Biochemist: The target is the single-stranded DNA-binding protein of Fructobacillus fructosus.

Target sequence: MINRVVLTGRLTKDVEVRYTQSGVAVGSFNLAVQRPFKDANGERESDFINAVIWRKAAENFANFTGKGALVAIEGRLQTRN

Starting minibinder: MWVLRKSNDPEYEESRRNADVYQGFDEETGVKIVVRIPFKPGRLARIRVFRVYPSGREELKIEEEIDIDKRSPEQILVRALELGRRVAQ

Co-folded model of the target and the binder:
Amino acid sequence: MINRVVLTGRLTKDVEVRYTQSGVAVGSFNLAVQRPFKDANGERESDFINAVIWRKAAENFANFTGKGALVAIEGRLQTRN
Amino acid sequence: MWVLRKSNDPEYEESRRNADVYQGFDEETGVKIVVRIPFKPGRLARIRVFRVYPSGREELKIEEEIDIDKRSPEQILVRALELGRRVAQ
């Protein structure tokens, strides 16, 4: 089944890296994604998307980015509660 | 997950003097993406997608240029992810 999400946006804060009990790196981040249209005030609103990145990619992402960085990501949509 | 983010790789130090350079690498597929977006208007961005072999050799599979006056950095990066996926298949 197809489940792919492609986003560009800016980090709202530095990526937070934590490690599972088995030692796997988990990076949590929030991405500000600007909407493609302006509202009644001529402003473009943003959606704020929580995302998770795993393993070595998580450590690299956190090390080479910071708050405000423009990034492009491709991942899978997943719901959580 | 594919991530394109600004490069700090010394290999692109000279290019970064007049452009933003973005890169990404997917270890599962061995696909590397490098995107160069010039600072000045009237110039072309360049997307290069490589297959990276276990030996470390890189083979250029796709090269595409995009007019930065007609596409935003965000649009260019999305195109780069598209091309990366094509090579990964």

Structural biologist: Every structure and binding outcome here comes from computation, not from experiment.

Biochemist: What does V3A+L4I do to the binder?

Structural biologist: Predicted binding is reduced. Both positions lie in the binder's first strand. A3 still touches target F61, and I4 keeps the backbone hydrogen bond to target A72, but loses leucine's side-chain contact there. Binder Y22 also leaves target L70. Poorer nonpolar packing is a plausible cause, though either mutation could be responsible.

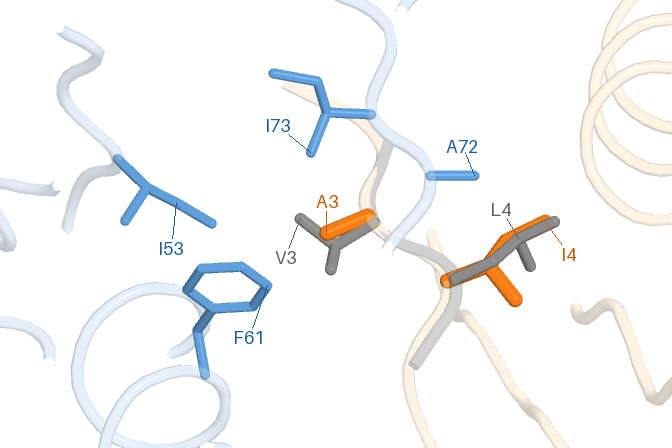
V3A+L4I near target I53, F61, A72 and I73, with old side chains gray, new ones orange and target residues blue. Throughout, dashed lines are the polar contacts of just the one model drawn; a bond that most other predictions lack is treated as absent in the text.

Biochemist: And W2M, in the same strand?

Structural biologist: It is superior by the score and becomes the best design so far. The backbone hydrogen bond to target E74 stays, while tryptophan's contact with that residue disappears, as does binder M1's with target F29. Lost contacts don't explain a gain, but the large ring is evidently dispensable in the model.

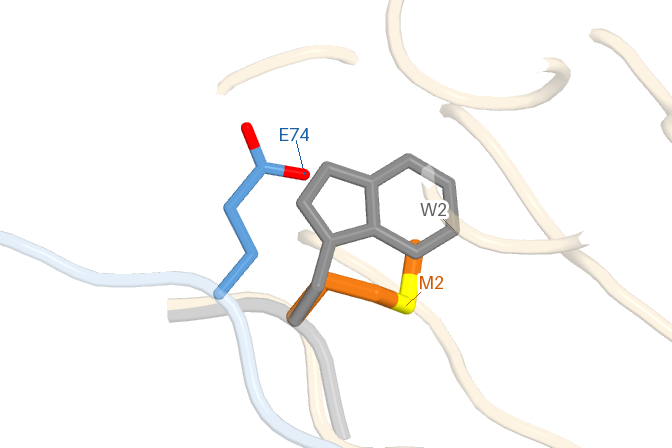
W2M beside target E74.

Biochemist: With M2 in place, how does M2K+L81Q fare?

Structural biologist: Predicted binding is greatly reduced. K2 preserves the backbone bond. In the binder's second helix, L81 lies against target A72, I73 and E74; glutamine instead touches V6 and A72 and hydrogen-bonds to the I73 backbone. Binder M1 gains a backbone bond to target E74, but binder M1, V3 and R5 lose target I53, I73 and F61, respectively. The new polar bonds seem a poor trade for that packing.

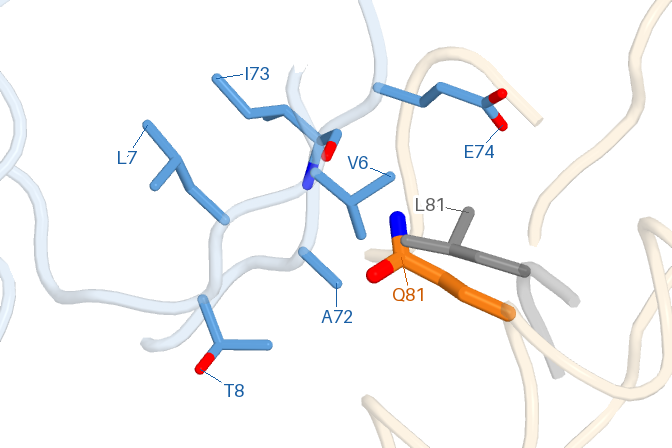
L81Q with target V6, A72, I73 and E74.

Biochemist: What about M2D+L4E+R5N?

Structural biologist: It is far inferior by the score, and the complex cannot be modelled reliably. In the best design so far, binder M2 and L4 pair with the target's strand, while R5 rests on target F61, F64 and T65. Acids near target E74 and nonpolar A72 could be costly, as could shortening residue 5.

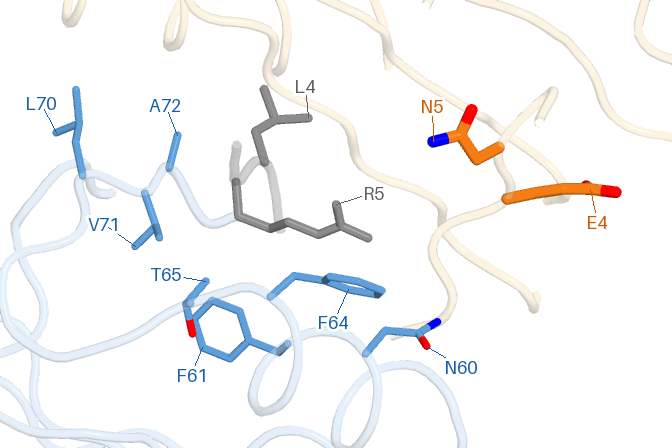
R5N and L4E laid onto the earlier design's pose, near target F61, F64, T65 and A72.

Biochemist: What happens with M1L alone?

Structural biologist: Predicted binding is sharply reduced. At the binder's tip, leucine keeps methionine's contact with target I53 and adds F29. Elsewhere, binder R5 loses target F61, and binder E74 and L77 lose target L70. I infer that the flexible, unbranched methionine fits this spot in a way leucine cannot without shifting the interface.

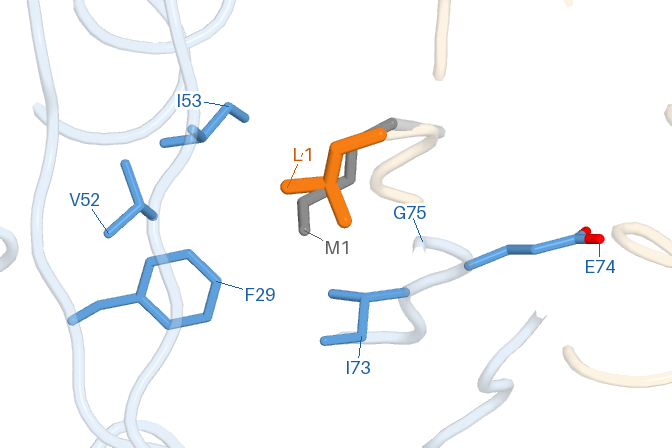
M1L among target F29, I53 and I73.

Biochemist: How about M1F+Y22M?

Structural biologist: By the score, it is much inferior. F1 touches target I53 and also G75. In the binder's second strand, Y22 leans on target L70, which methionine only grazes. Either a rigid ring at the tip or the loss of tyrosine's broad face might account for it.

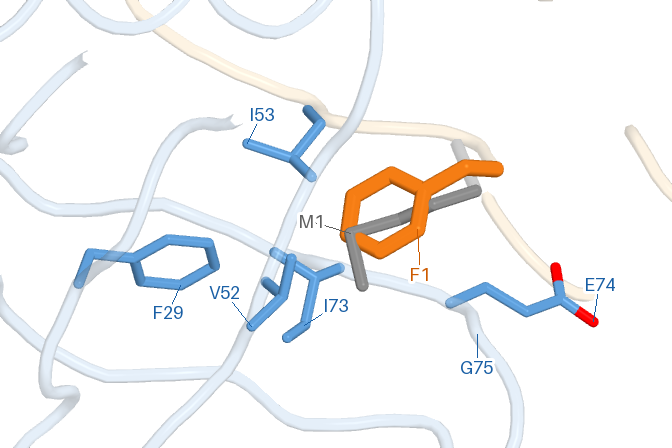
M1F near target I53 and G75.

Biochemist: What comes of L4Q+L81W?

Structural biologist: Predicted binding is heavily reduced, with no dependable placement of the binder. The two original leucines both contact target A72, one from the strand and one from the helix. Making one polar and the other much bulkier probably spoils that shared fit.

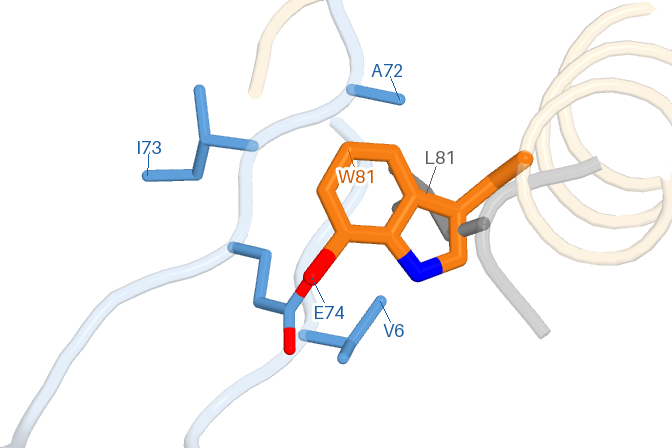
L81W with target V6, A72, I73 and E74.

Biochemist: And M1T+L81F?

Structural biologist: This candidate is far inferior by the score. Threonine only brushes target I53 and its neighbours. F81 retains leucine's partners and adds target V6, yet binder V3 loses target I73, and binder E74 and L77 lose target L70. The short threonine may leave a gap, or the ring may nudge the helix aside.

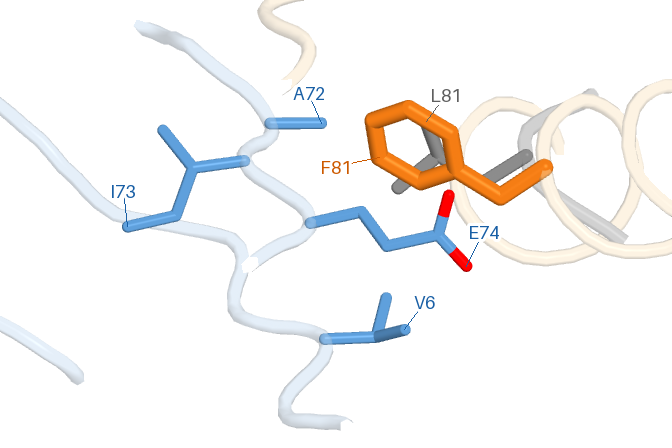
L81F against target V6, A72, I73 and E74.

Biochemist: What does M2L+E74I+V78S give?

Structural biologist: Predicted binding is strongly reduced. L2 keeps the backbone bond to target E74. The binder's own E74, in the second helix, touches target T8 and L70, whereas isoleucine reaches only T8. Serine swaps valine's contact with target V6 for a hydrogen bond to T8. Binder M1 gains target F29 and binder L81 gains V6, but the thinner packing at 74 and 78 may matter more.

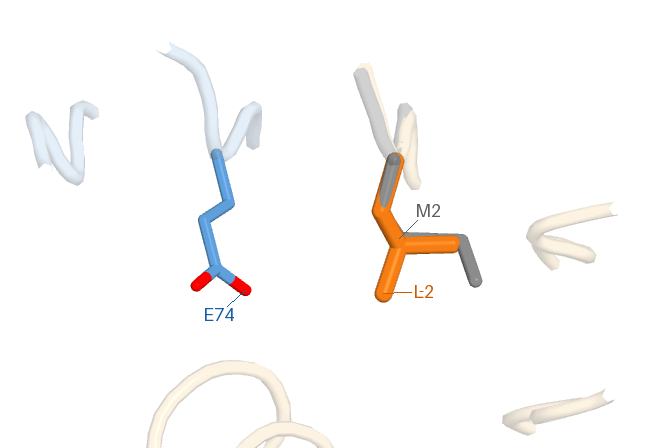
M2L beside target E74.

Biochemist: Staying on that helix, how does L77E+L81I do?

Structural biologist: It is markedly inferior by the score, and the binding geometry becomes uncertain. Binder L77 normally covers target L70 and A72, next to L81. A charge is probably unwelcome on that nonpolar patch, and isoleucine's branch near the backbone may fit poorly, but the effects cannot be separated.

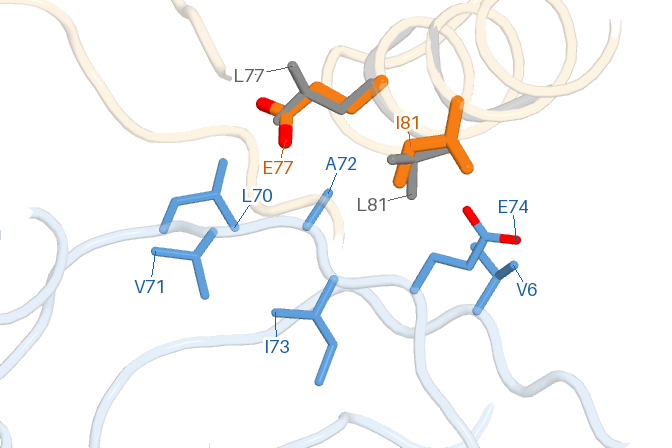
L81I and L77E near target L70, A72, I73 and E74.

Biochemist: What about two tyrosines, M1Y+E74Y?

Structural biologist: Predicted binding is reduced by a wide margin, and no trustworthy arrangement emerges. The rings replace flexible binder side chains that meet target I53 at one site and T8 and L70 at the other. Crowding at either is conceivable.

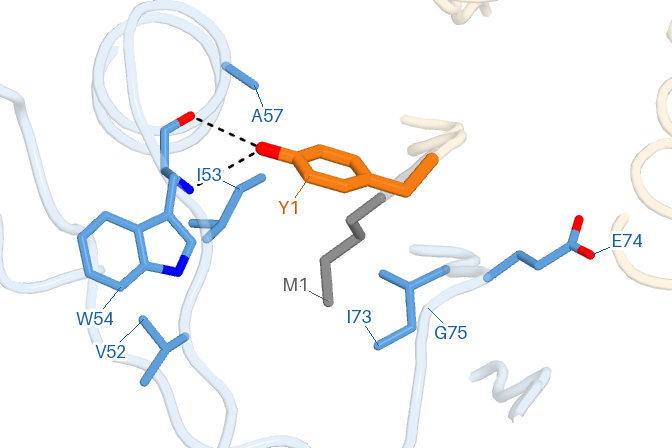
M1Y near target I53, I73 and G75.

Biochemist: How does V3N+R85H compare?

Structural biologist: It is inferior by the score. Binder V3 nestles among target I53, F61 and I73; asparagine keeps only F61, and binder R5 loses that ring. On the second helix, histidine replaces arginine's salt bridge to target E74 with a hydrogen bond, while removing a like-charge pairing with target R4. Both the lost nonpolar packing and the lost bridge could contribute.

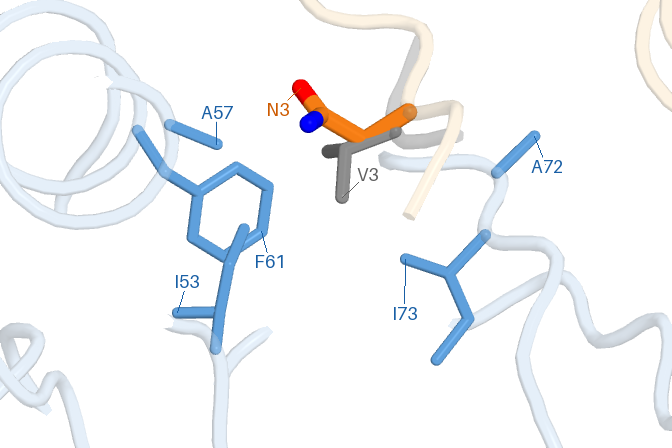
V3N among target I53, F61 and I73.

Biochemist: And R5Y+E28D+I37L?

Structural biologist: Predicted binding is improved, making this the best design so far. Y5 touches target F61, F64 and T65 as arginine did, and its ring may suit those phenylalanines better. In a binder loop, D28 forms a salt bridge to target R55 that E28 lacked, and neighbouring E27 joins in. L37, in the third strand, has no lasting target contact, like I37 before it, and binder L77 loses target L70. The aromatic packing and charge pairing are both plausible contributors.

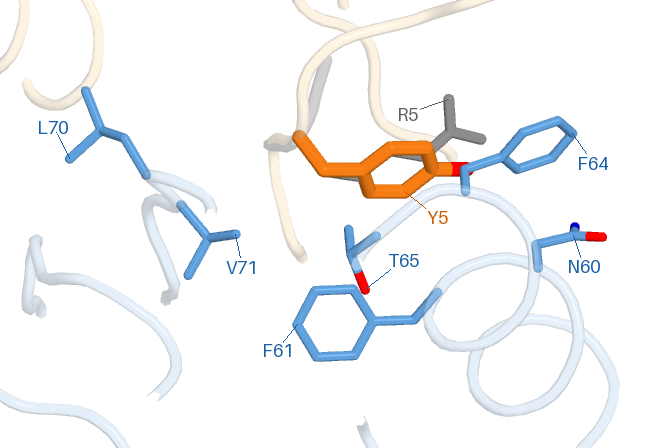
R5Y with target N60, F61, F64 and T65.

Biochemist: Building on that design, what does M2V+L4D+K6Y do?

Structural biologist: It is far inferior by the score, with no reliable docked structure. Binder K6 only skims target F64, but M2 and L4 supply the strand pairing. Aspartate forms strands poorly and would put a charge beside target A72, so I suspect L4D, though it isn't isolated.

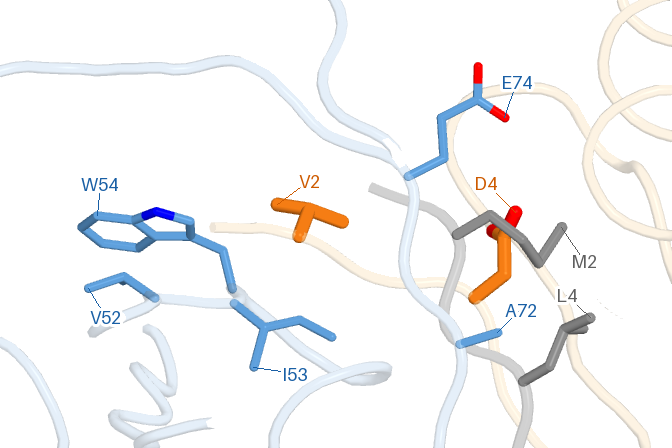
L4D and M2V laid onto the earlier design's pose, near target A72 and E74.

Biochemist: What about N8L+D9P, in the loop after that strand?

Structural biologist: Predicted binding is improved, and this becomes the best design so far. Binder N8 touches target F64, whereas leucine makes no persistent target contact, and neither residue at position 9 does. The contacts don't explain the gain. Proline may stiffen the loop, but that is conjecture.

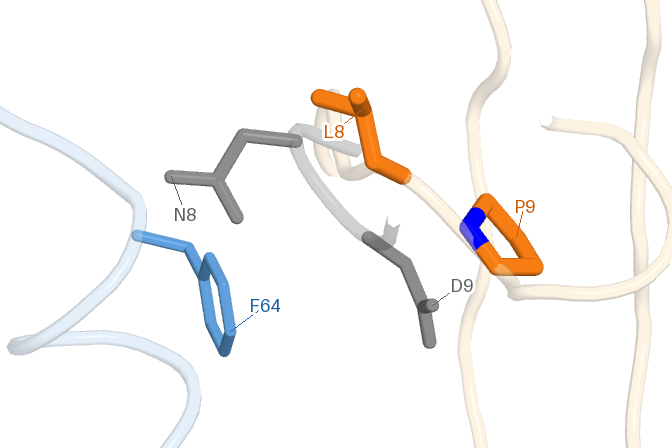
N8L+D9P near target F64.

Biochemist: And K6M+D28A+R85K on top of that?

Structural biologist: Predicted binding is substantially reduced. M6 skims target F64 much as lysine does. A28 gives up the salt bridge to target R55, and K85 keeps the bridge to target E74 but brings its positive charge close to target R4. Lost attraction and added repulsion may both count.

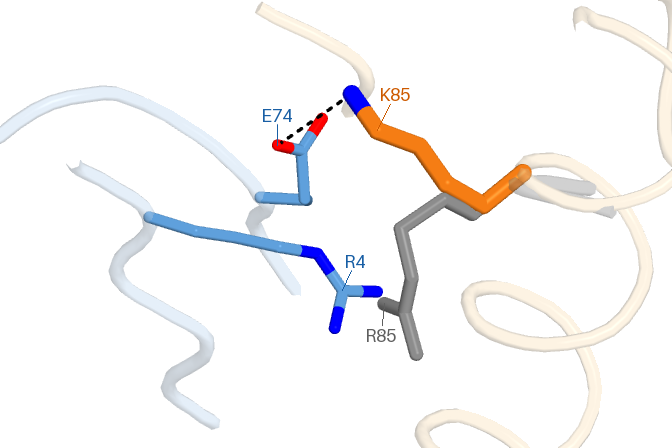
R85K with target R4 and E74.

Biochemist: Which design comes out best overall?

Structural biologist: The one carrying W2M+R5Y+N8L+D9P+E28D+I37L. It is far superior to the start by the score, and its interface is confidently predicted.

Best design: MMVLYKSLPPEYEESRRNADVYQGFDEDTGVKIVVRLPFKPGRLARIRVFRVYPSGREELKIEEEIDIDKRSPEQILVRALELGRRVAQ

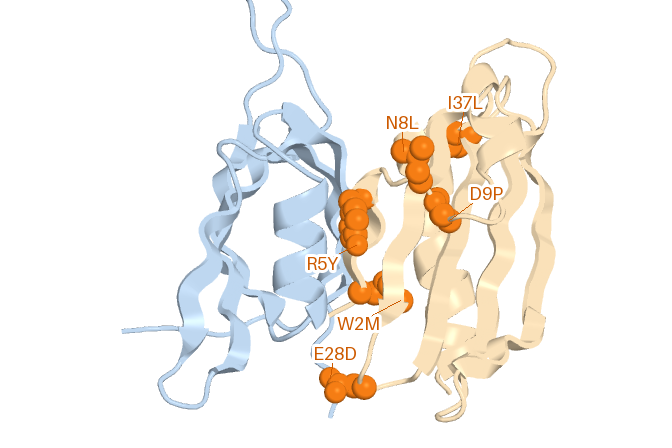
The whole final complex, with the target pale blue, the binder pale orange and side chains that differ from the start as orange spheres.

Biochemist: So what does this target want from a binder?

Structural biologist: The predictions favor a strand whose positions 2 and 4 make backbone hydrogen bonds to target E74 and A72. Along it, they favor methionine at 1 against target I53, methionine over tryptophan at 2, valine at 3 among target I53, F61 and I73, leucine at 4 on A72, and tyrosine at 5 against N60, F61, F64 and T65.

Beside that strand, binder Y22 and E74 cover target L70, while nonpolar L77, V78 and L81 cover target V6 and A72. Charges complete the modelled interface: binder E27 and D28 pair with target R55, and binder R85 with target E74.

The predictions argue against replacing binder M1, even with leucine, putting polar or charged residues on the nonpolar core, reshaping L4 or L81, and giving up the salt bridges. Only W2M and M1L are tested alone, so the other preferences rest on combined mutations and remain less certain.